Student: The target is a DUF5615 domain-containing protein from Halobacteriales: MAQLSFLADEHVKRSYIHALRGNGVDVVAVIEGDRTGQKDDVHLQRSSQRNLVVVTNDDDFVRLAQKQSHTGIVFYSEQNHDPSDFVTAIRRIDRFFSPDDMRNHVEWLENWL

The starting antibody Fv, numbered sequentially along its heavy (HC) and light (LC) chains, is: VH: EVQLVESGGGLIQPGGSLRLSCAASGLTVSSSPMSWVRQAPGKGLEWVSVIAPPGTTYYADSVKGRFTISRDNSKNTLYLQMNSLRAEDTAVYYCARTQPPYHSWGQGTLVTVSS VL: DIQMTQSPSSLSASVGDRVTITCQASQDIFFALNWYQQKPGKAPKLLIYDASNLQTGVPSRFSGSGSGTDFTFTISSLQPEDIATYYCQQGESPYITFGQGTRLEIK

Modelled complex:
């Protein structure tokens, strides 16, 4: 049973977002078009207001998360995951973590592959 | 290399209690879902319980209310407390990490519940 | 609970034969289907995870396919050491379930 909703930051490949949505994952994509004016703390604030778990490969989100409360981050370090592996890992995390479990927590996608 | 070593099995009468232990090395019991899976003599595999990384526990209906899964992170050890044992609980009990990419099963410990 | 129905319950085949075992889930489990081999007196051994991924160290004659509710496990050329019982297992729900098993024997 799906428990989480996600916010994919601007660095998450569109192929991953498409695959997630095609496999029953509730994910919102950051609107491209203002990348130069957006800061990571704005994305964390937006995710907190909507109770969304941020999906990102950007270290800056992890470092910022150490400074403020957040609703959870799924971090991945490898950029070339097969989309089906990416989806499977996200679904596994969603199965075992509630929104409360994700609060102020960073989980590494690679732990679930 | 990953090792899981079960202990605590034995012969017990119906209504009795046993505590199984699973000592782990080469993996951290709190970092992945850890399960107990049992197999009655000549029968198939039956999942018993899982403890998830955040600490949430899940049980098969056949053991819910009687069995308690737990872990001690400082000893890197998984436990199964079995109370109100019944003859149908007779099985080899495996400690397992049953989620890929890591394949880890212990060799099992036999629990026999017999009058 | 998600029920897993495995077919056949037993089969005999000759060395070199192509062997196929199927597993059907009572509801959509996406790719969350694993295949295990168990030899007498031994713990199960993972062969295939997430429907189609070959576990490290497992011979390439083993393969898996499928998604949703219908899954297939294949041994492309049966070897004498493949005598075992094979189980499918769904991991979509935290309430894990196994198929009833398929006993494979050599003619």
């Amino acid at each position: 049973m799906a428990q989480l909703s996600f916010l994919a930051d601007e660095h998450v490949k569109r192929s991953y977002i498409h695959a997630l949505r095609g496999n029953g994952v509730d994910v919102v994509a950051v609107i491209e078009g203002d990348r130069t004016g957006q800061k990571d703390d704005v994305h964390l604030q937006r995710s907190s207001q909507r109770n969304l778990v941020v999906v990102t490969n950007d270290d800056d989100f992890v470092r910022l998360a150490q400074k403020q409360s957040h609703t959870g981050i799924v971090f991945y370090s490898e950029q070339n995951h097969d989309p089906s592996d990416f989806v499977t890992a996200i679904r596994r995390i969603d199965r075992f973590f509630s929104p409360d479990d994700m609060r102020n927590h960073v989980e590494w996608l690679e732990n679930w592959l | 290399e990953v090792q899981l070593v079960e202990s605590g099995g034995g012969l017990i009468q119906p209504g009795g209690s046993l505590r199984l232990s699973c000592a782990a090395s080469g993996l951290t019991v709190s970092s992945s879902p850890m399960s107990w899976v049992r197999q009655a003599p000549g029968k198939g595999l039956e999942w018993v319980s899982v403890i998830a990384p955040p600490g949430t526990t899940y049980y098969a209906d056949s053991v819910k209310g009687r069995f308690t899964i737990s872990r001690d992170n400082s000893k890197n050890t998984l436990y199964l407390q079995m109370n109100s044992l019944r003859a149908e609980d007779t099985a080899v009990y495996y400690c397992a990490r049953t989620q890929p990419p890591y394949h880890s099963w212990g060799q099992g410990t036999l629990v026999t519940v017999s009058s | 609970d998600i029920q897993m129905t495995q077919s056949p319950s037993s089969l005999s085949a000759s060395v070199g034969d192509r062997v196929t075992i199927t597993c059907q889930a009572s509801q959509d489990i996406f790719f969350a289907l694993n295949w295990y081999q168990q030899k007498p007196g031994k713990a199960p051994k993972l062969l295939i995870y997430d429907a189609s991924n070959l576990q490290t160290g497992v011979p390439s004659r083993f393969s898996g396919s499928g998604s949703g509710t219908d899954f297939t496990f294949t041994i492309s050329s049966l070897q004498p050491e493949d005598i075992a019982t094979y189980y499918c297992q769904q991991g979509e729900s935290p309430y894990i379930t196994f198929g009833q098993g398929t006993r494979l024997e050599i003619k």

Tutor: All structures and binding effects here are computed, and none has been tested experimentally.

Student: What does LC F30Q/E92Q do? LC F30 rests against target N23 and R91, and LC E92 forms a salt bridge with that arginine.

Tutor: Predicted affinity decreases sharply, and no reliable binding pose emerges. Losing both a ring and a negative charge around target R91 probably matters, though their effects can't be separated.

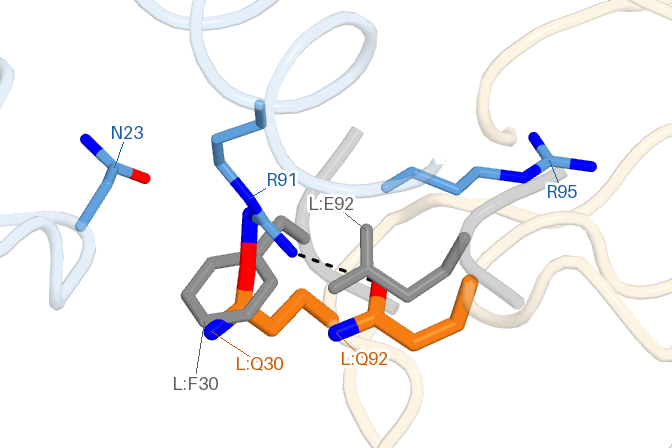
LC F30Q/E92Q near target N23, R91 and R95, with old side chains gray, new ones orange and target residues blue. Each close-up shows one of several predicted models, with close polar atoms joined by dashes; the text counts only contacts that most of the models share.

Student: And HC P53Y with LC S93E? The proline lies against target F97 and W112, while the serine has no stable contact.

Tutor: The pair is predicted to be very damaging, and the antibody can't be placed confidently. Tyrosine may be too bulky for the proline's aromatic niche, but the glutamate could contribute.

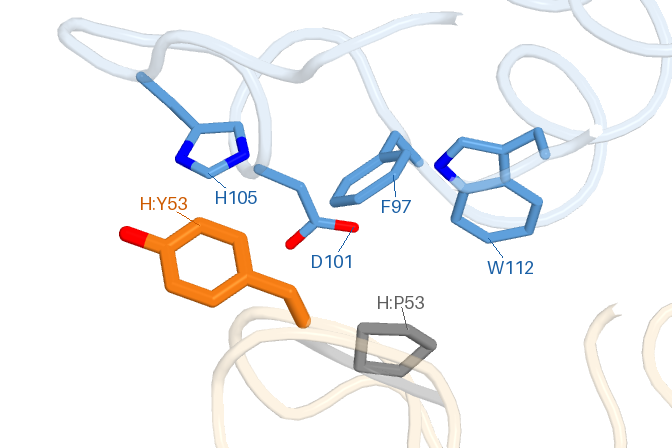
HC P53Y near target F97, D101, H105 and W112.

Student: How about HC A52T with LC F30Q? The alanine touches target F96, and the phenylalanine meets target N23 and R91.

Tutor: Predicted affinity is far lower, with no dependable pose. Both mutants containing LC F30Q fare badly, suggesting the ring matters, although neither isolates it.

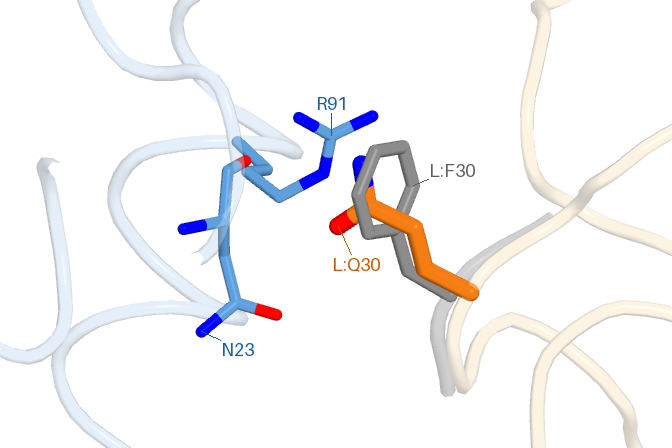
LC F30Q, overlaid on the parent's pose, near target N23 and R91.

Student: HC Y102, in CDR-H3, has no consistent target contact. What happens with HC Y102R?

Tutor: Predicted affinity increases, and this mutant becomes the parent. The arginine hydrogen-bonds to the backbone of target E110, N111 and L113, while HC Q99 gains packing against target R92 and W112. A long, positive hydrogen-bond donor plausibly suits the carbonyl oxygens at the target's C-terminus.

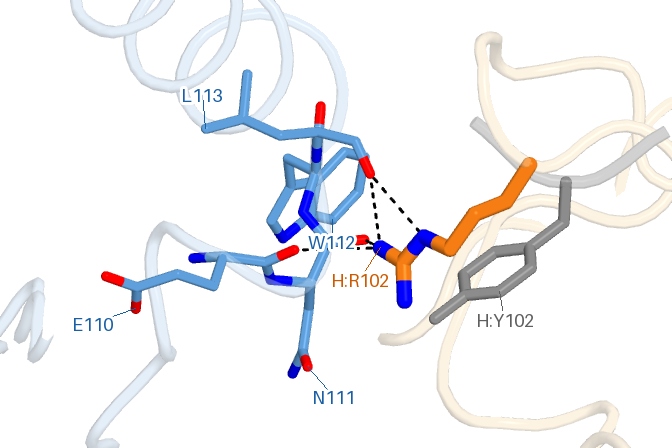
HC Y102R near target E110, N111, W112 and L113.

Student: What about HC Y58E with LC S93D? The tyrosine grazes target R95 and F96, and the serine now brushes target M1 and R95.

Tutor: They are predicted to be severely damaging, leaving no credible pose. Acids near an arginine might look attractive, and such faint original contacts don't explain the loss.

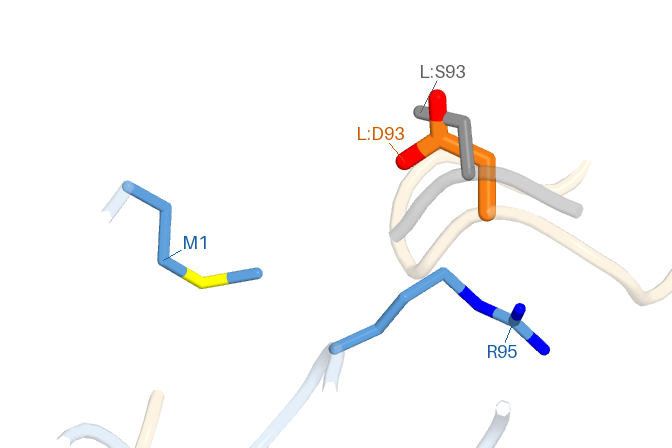
LC S93D near target M1 and R95.

Student: And LC F30L alone, replacing the ring against target N23 and R91?

Tutor: Predicted affinity is lower. Leucine keeps both contacts and adds target V87, but hydrogen bonds from HC R102 to target N111 and from LC G91 to target R95 disappear. A flat ring may seat the antibody better than a branched side chain.

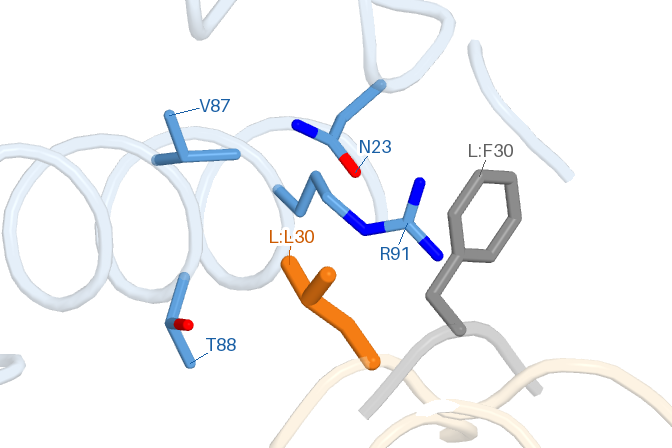
LC F30L near target N23, V87, T88 and R91.

Student: What does LC S93T do, where serine just reaches target M1 and R95?

Tutor: It is predicted to be tolerated, with essentially no change, so the parent stays. Threonine makes no lasting contact, consistent with a serine that contributes little.

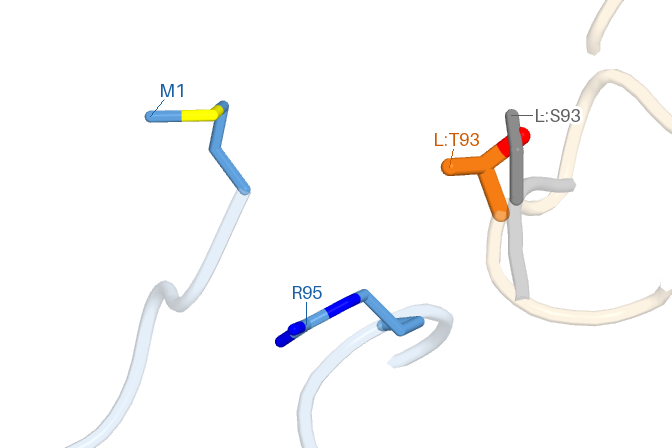
LC S93T near target M1 and R95.

Student: How does HC P54K with LC G91D fare? The proline meets target F97 and D101, and the glycine's backbone hydrogen-bonds to target R95.

Tutor: The pair is predicted to be advantageous, and both enter the parent. Lysine keeps the proline's contacts and adds target H105, while aspartate preserves the backbone bond. Their charges may complement target D101 and R95, respectively, but neither shows a salt bridge, and neither earns sole credit.

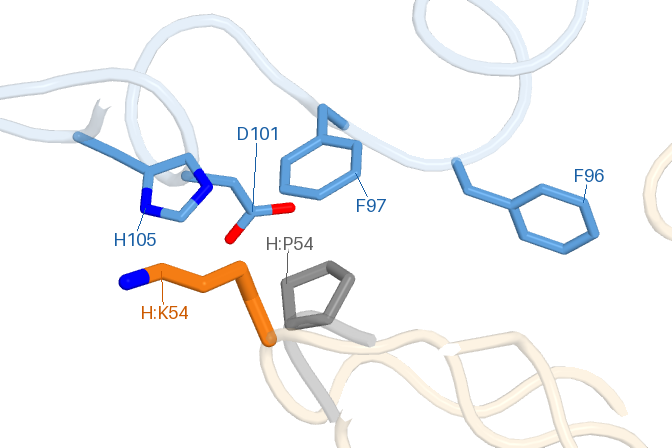
HC P54K near target F96, F97, D101 and H105.

Student: Then HC K54L with LC S93P? The lysine lies along target F97, D101 and H105, and the serine currently has no firm contact.

Tutor: Predicted affinity decreases steeply. Leucine retains those neighbors and proline packs against target R95 and F96, but LC D91 loses its backbone bond to target R95. Removing the positive charge or stiffening CDR-L3 could outweigh the added packing.

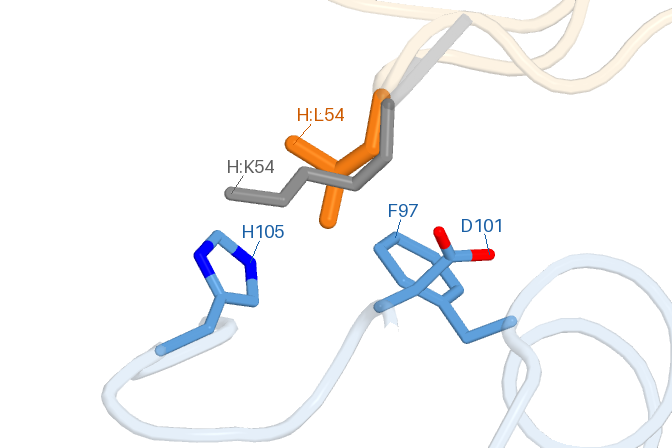
HC K54L near target F97, D101 and H105.

Student: What of HC P53I/Y58R? The proline sits against target F97 and W112, and the tyrosine skims target Q3 and R95.

Tutor: This mutant has much lower predicted affinity. Isoleucine keeps only target F97, arginine finds no stable partner, and the pose shifts. HC V50 and A52 lose target F96, and HC K54 loses target F97. The proline may help shape CDR-H2 for this aromatic patch, though either substitution could be responsible.

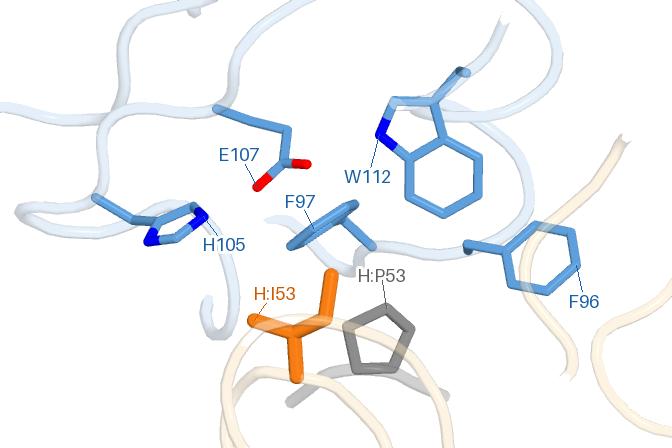
HC P53I near target F96, F97, H105, E107 and W112.

Student: And HC Y58N/Q99E? That changes the same tyrosine and the glutamine lying against target R92 and W112.

Tutor: Together they are predicted to be highly damaging. Yet glutamate forms salt bridges with target R92 and R95 and touches target F96. Asparagine makes no steady contact, and LC P94 loses target F96. The contacts don't readily explain so large a loss; burying a charge or removing the tyrosine may be costly.

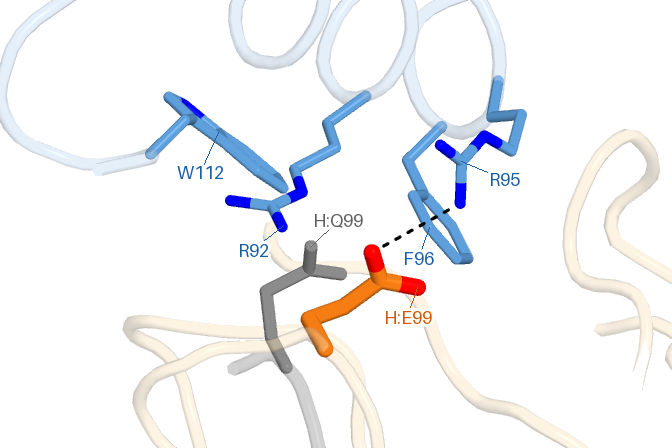
HC Q99E near target R92, R95, F96 and W112.

Student: HC A52 touches target F96. What happens with HC A52L?

Tutor: Predicted affinity decreases. Leucine still meets target F96, but the antibody shifts. Although CDR-H3 gains contacts, HC V50, P53 and K54 lose target F96, W112 and F97, respectively. The larger side chain probably wedges CDR-H2 away.

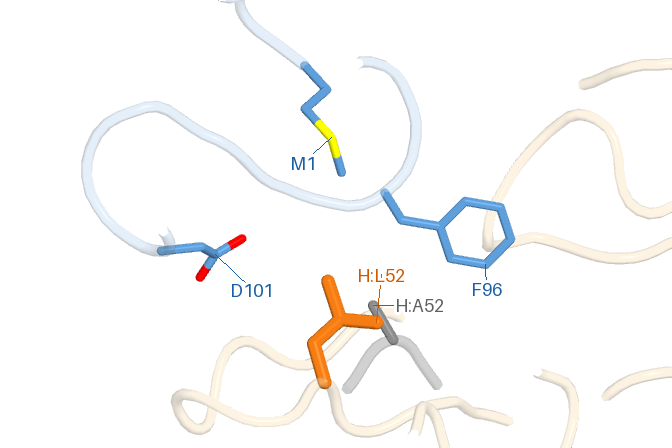
HC A52L near target M1, F96 and D101.

Student: How about HC K54F with LC F30L? The lysine contacts target F97, D101 and H105, and LC F30 contacts target N23 and R91.

Tutor: Predicted affinity is far lower. Both replacements keep those partners and leucine adds target V87, but HC R102 loses its bond to target L113. LC F30L is already unfavorable alone in an earlier parent, and removing the charge beside target D101 may add to the cost.

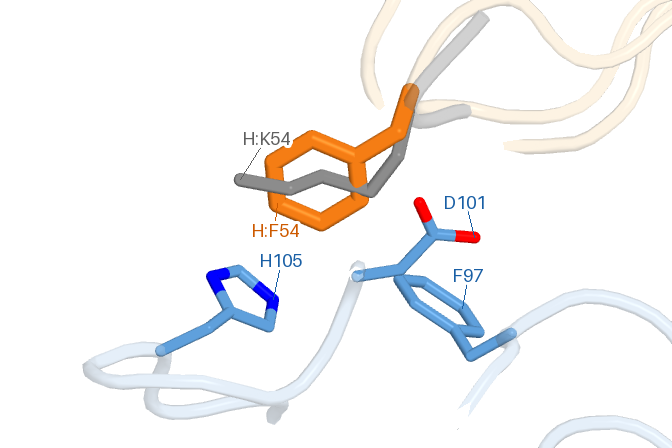
HC K54F near target F97, D101 and H105.

Student: What does LC D50Y/S93R do? The aspartate forms a salt bridge with target R92, while the serine lacks a regular partner.

Tutor: It is predicted to be damaging. Tyrosine rests on target T88 and R92 and hydrogen-bonds to the backbone of target W112, while LC D91 takes up a salt bridge with target R92. However, the new arginine sits near target R95, and HC P100 and R102 lose bonds to target R92 and L113. Charge repulsion and a loosened CDR-H3 are plausible causes.

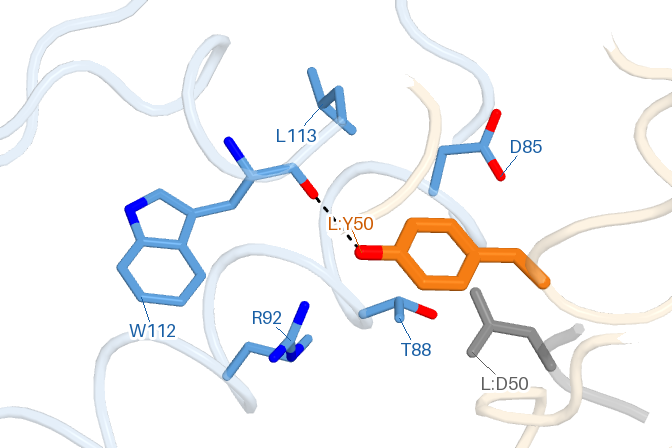
LC D50Y near target D85, T88, R92, W112 and L113.

Student: And HC P53Y by itself, replacing the proline against target F97 and W112?

Tutor: Predicted affinity decreases drastically, and no convincing pose remains. This substitution is thus enough for a large loss, probably because the site needs proline's compact shape or its backbone constraint.

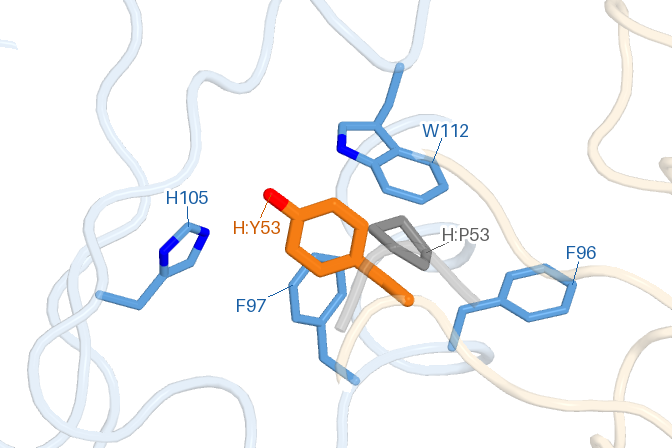
HC P53Y near target F96, F97, H105 and W112.

Student: What about LC F31Y/A32S? The phenylalanine only brushes target N23, and the alanine grazes target R95.

Tutor: Predicted affinity is higher, and both substitutions are kept. Tyrosine has no persistent contact and serine only grazes target R95, so the contacts don't explain the gain. The added hydroxyls might favor a useful CDR-L1 conformation.

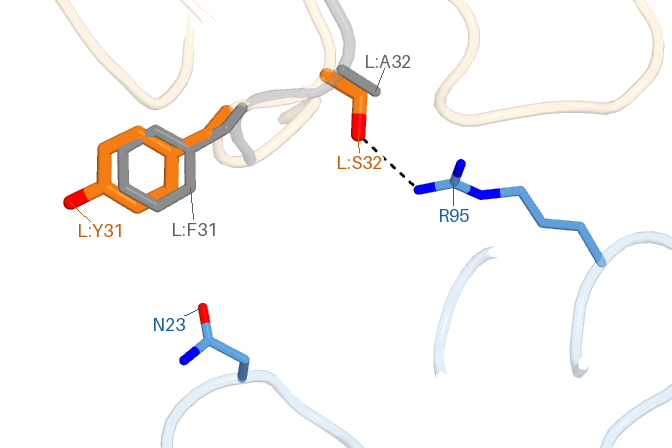
LC F31Y/A32S near target N23 and R95.

Student: Which design is best overall?

Tutor: The one carrying HC P54K/Y102R and LC F31Y/A32S/G91D. Its predicted affinity is far higher than the starting design's, and its interface is modeled with moderate confidence: VH: EVQLVESGGGLIQPGGSLRLSCAASGLTVSSSPMSWVRQAPGKGLEWVSVIAPKGTTYYADSVKGRFTISRDNSKNTLYLQMNSLRAEDTAVYYCARTQPPRHSWGQGTLVTVSS VL: DIQMTQSPSSLSASVGDRVTITCQASQDIFYSLNWYQQKPGKAPKLLIYDASNLQTGVPSRFSGSGSGTDFTFTISSLQPEDIATYYCQQDESPYITFGQGTRLEIK

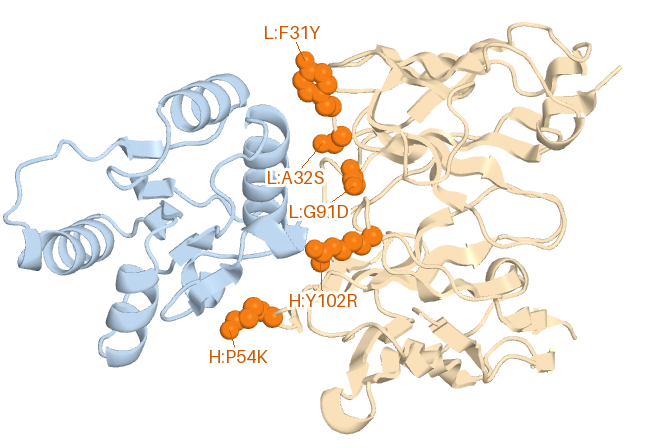
The final complex, with the target pale blue, the binder pale orange and substituted side chains as orange spheres.

Student: So what does this target want from a binder?

Tutor: The predictions favor compact nonpolar residues against target F96, F97 and W112, supplied by HC P33, V50, A52 and P53 and LC P94. Around target R91, R92 and R95, they favor keeping the LC F30 ring, the LC D50 and E92 salt bridges, neutral HC Q99, and the backbone bonds from HC P100 and LC D91.

They also favor arginine at HC 102 to reach the target's C-terminal backbone, and probably lysine at HC 54 beside target D101. Support for that lysine, the acids, HC Q99 and LC Y31 and S32 comes only from paired substitutions.

The predictions argue against extra bulk at HC 52 or 53, removing the LC F30 ring and, less certainly, replacing HC Y58 or putting a charge at LC 93. New contacts, even salt bridges, don't guarantee higher predicted affinity, so check what the rest of the interface gives up.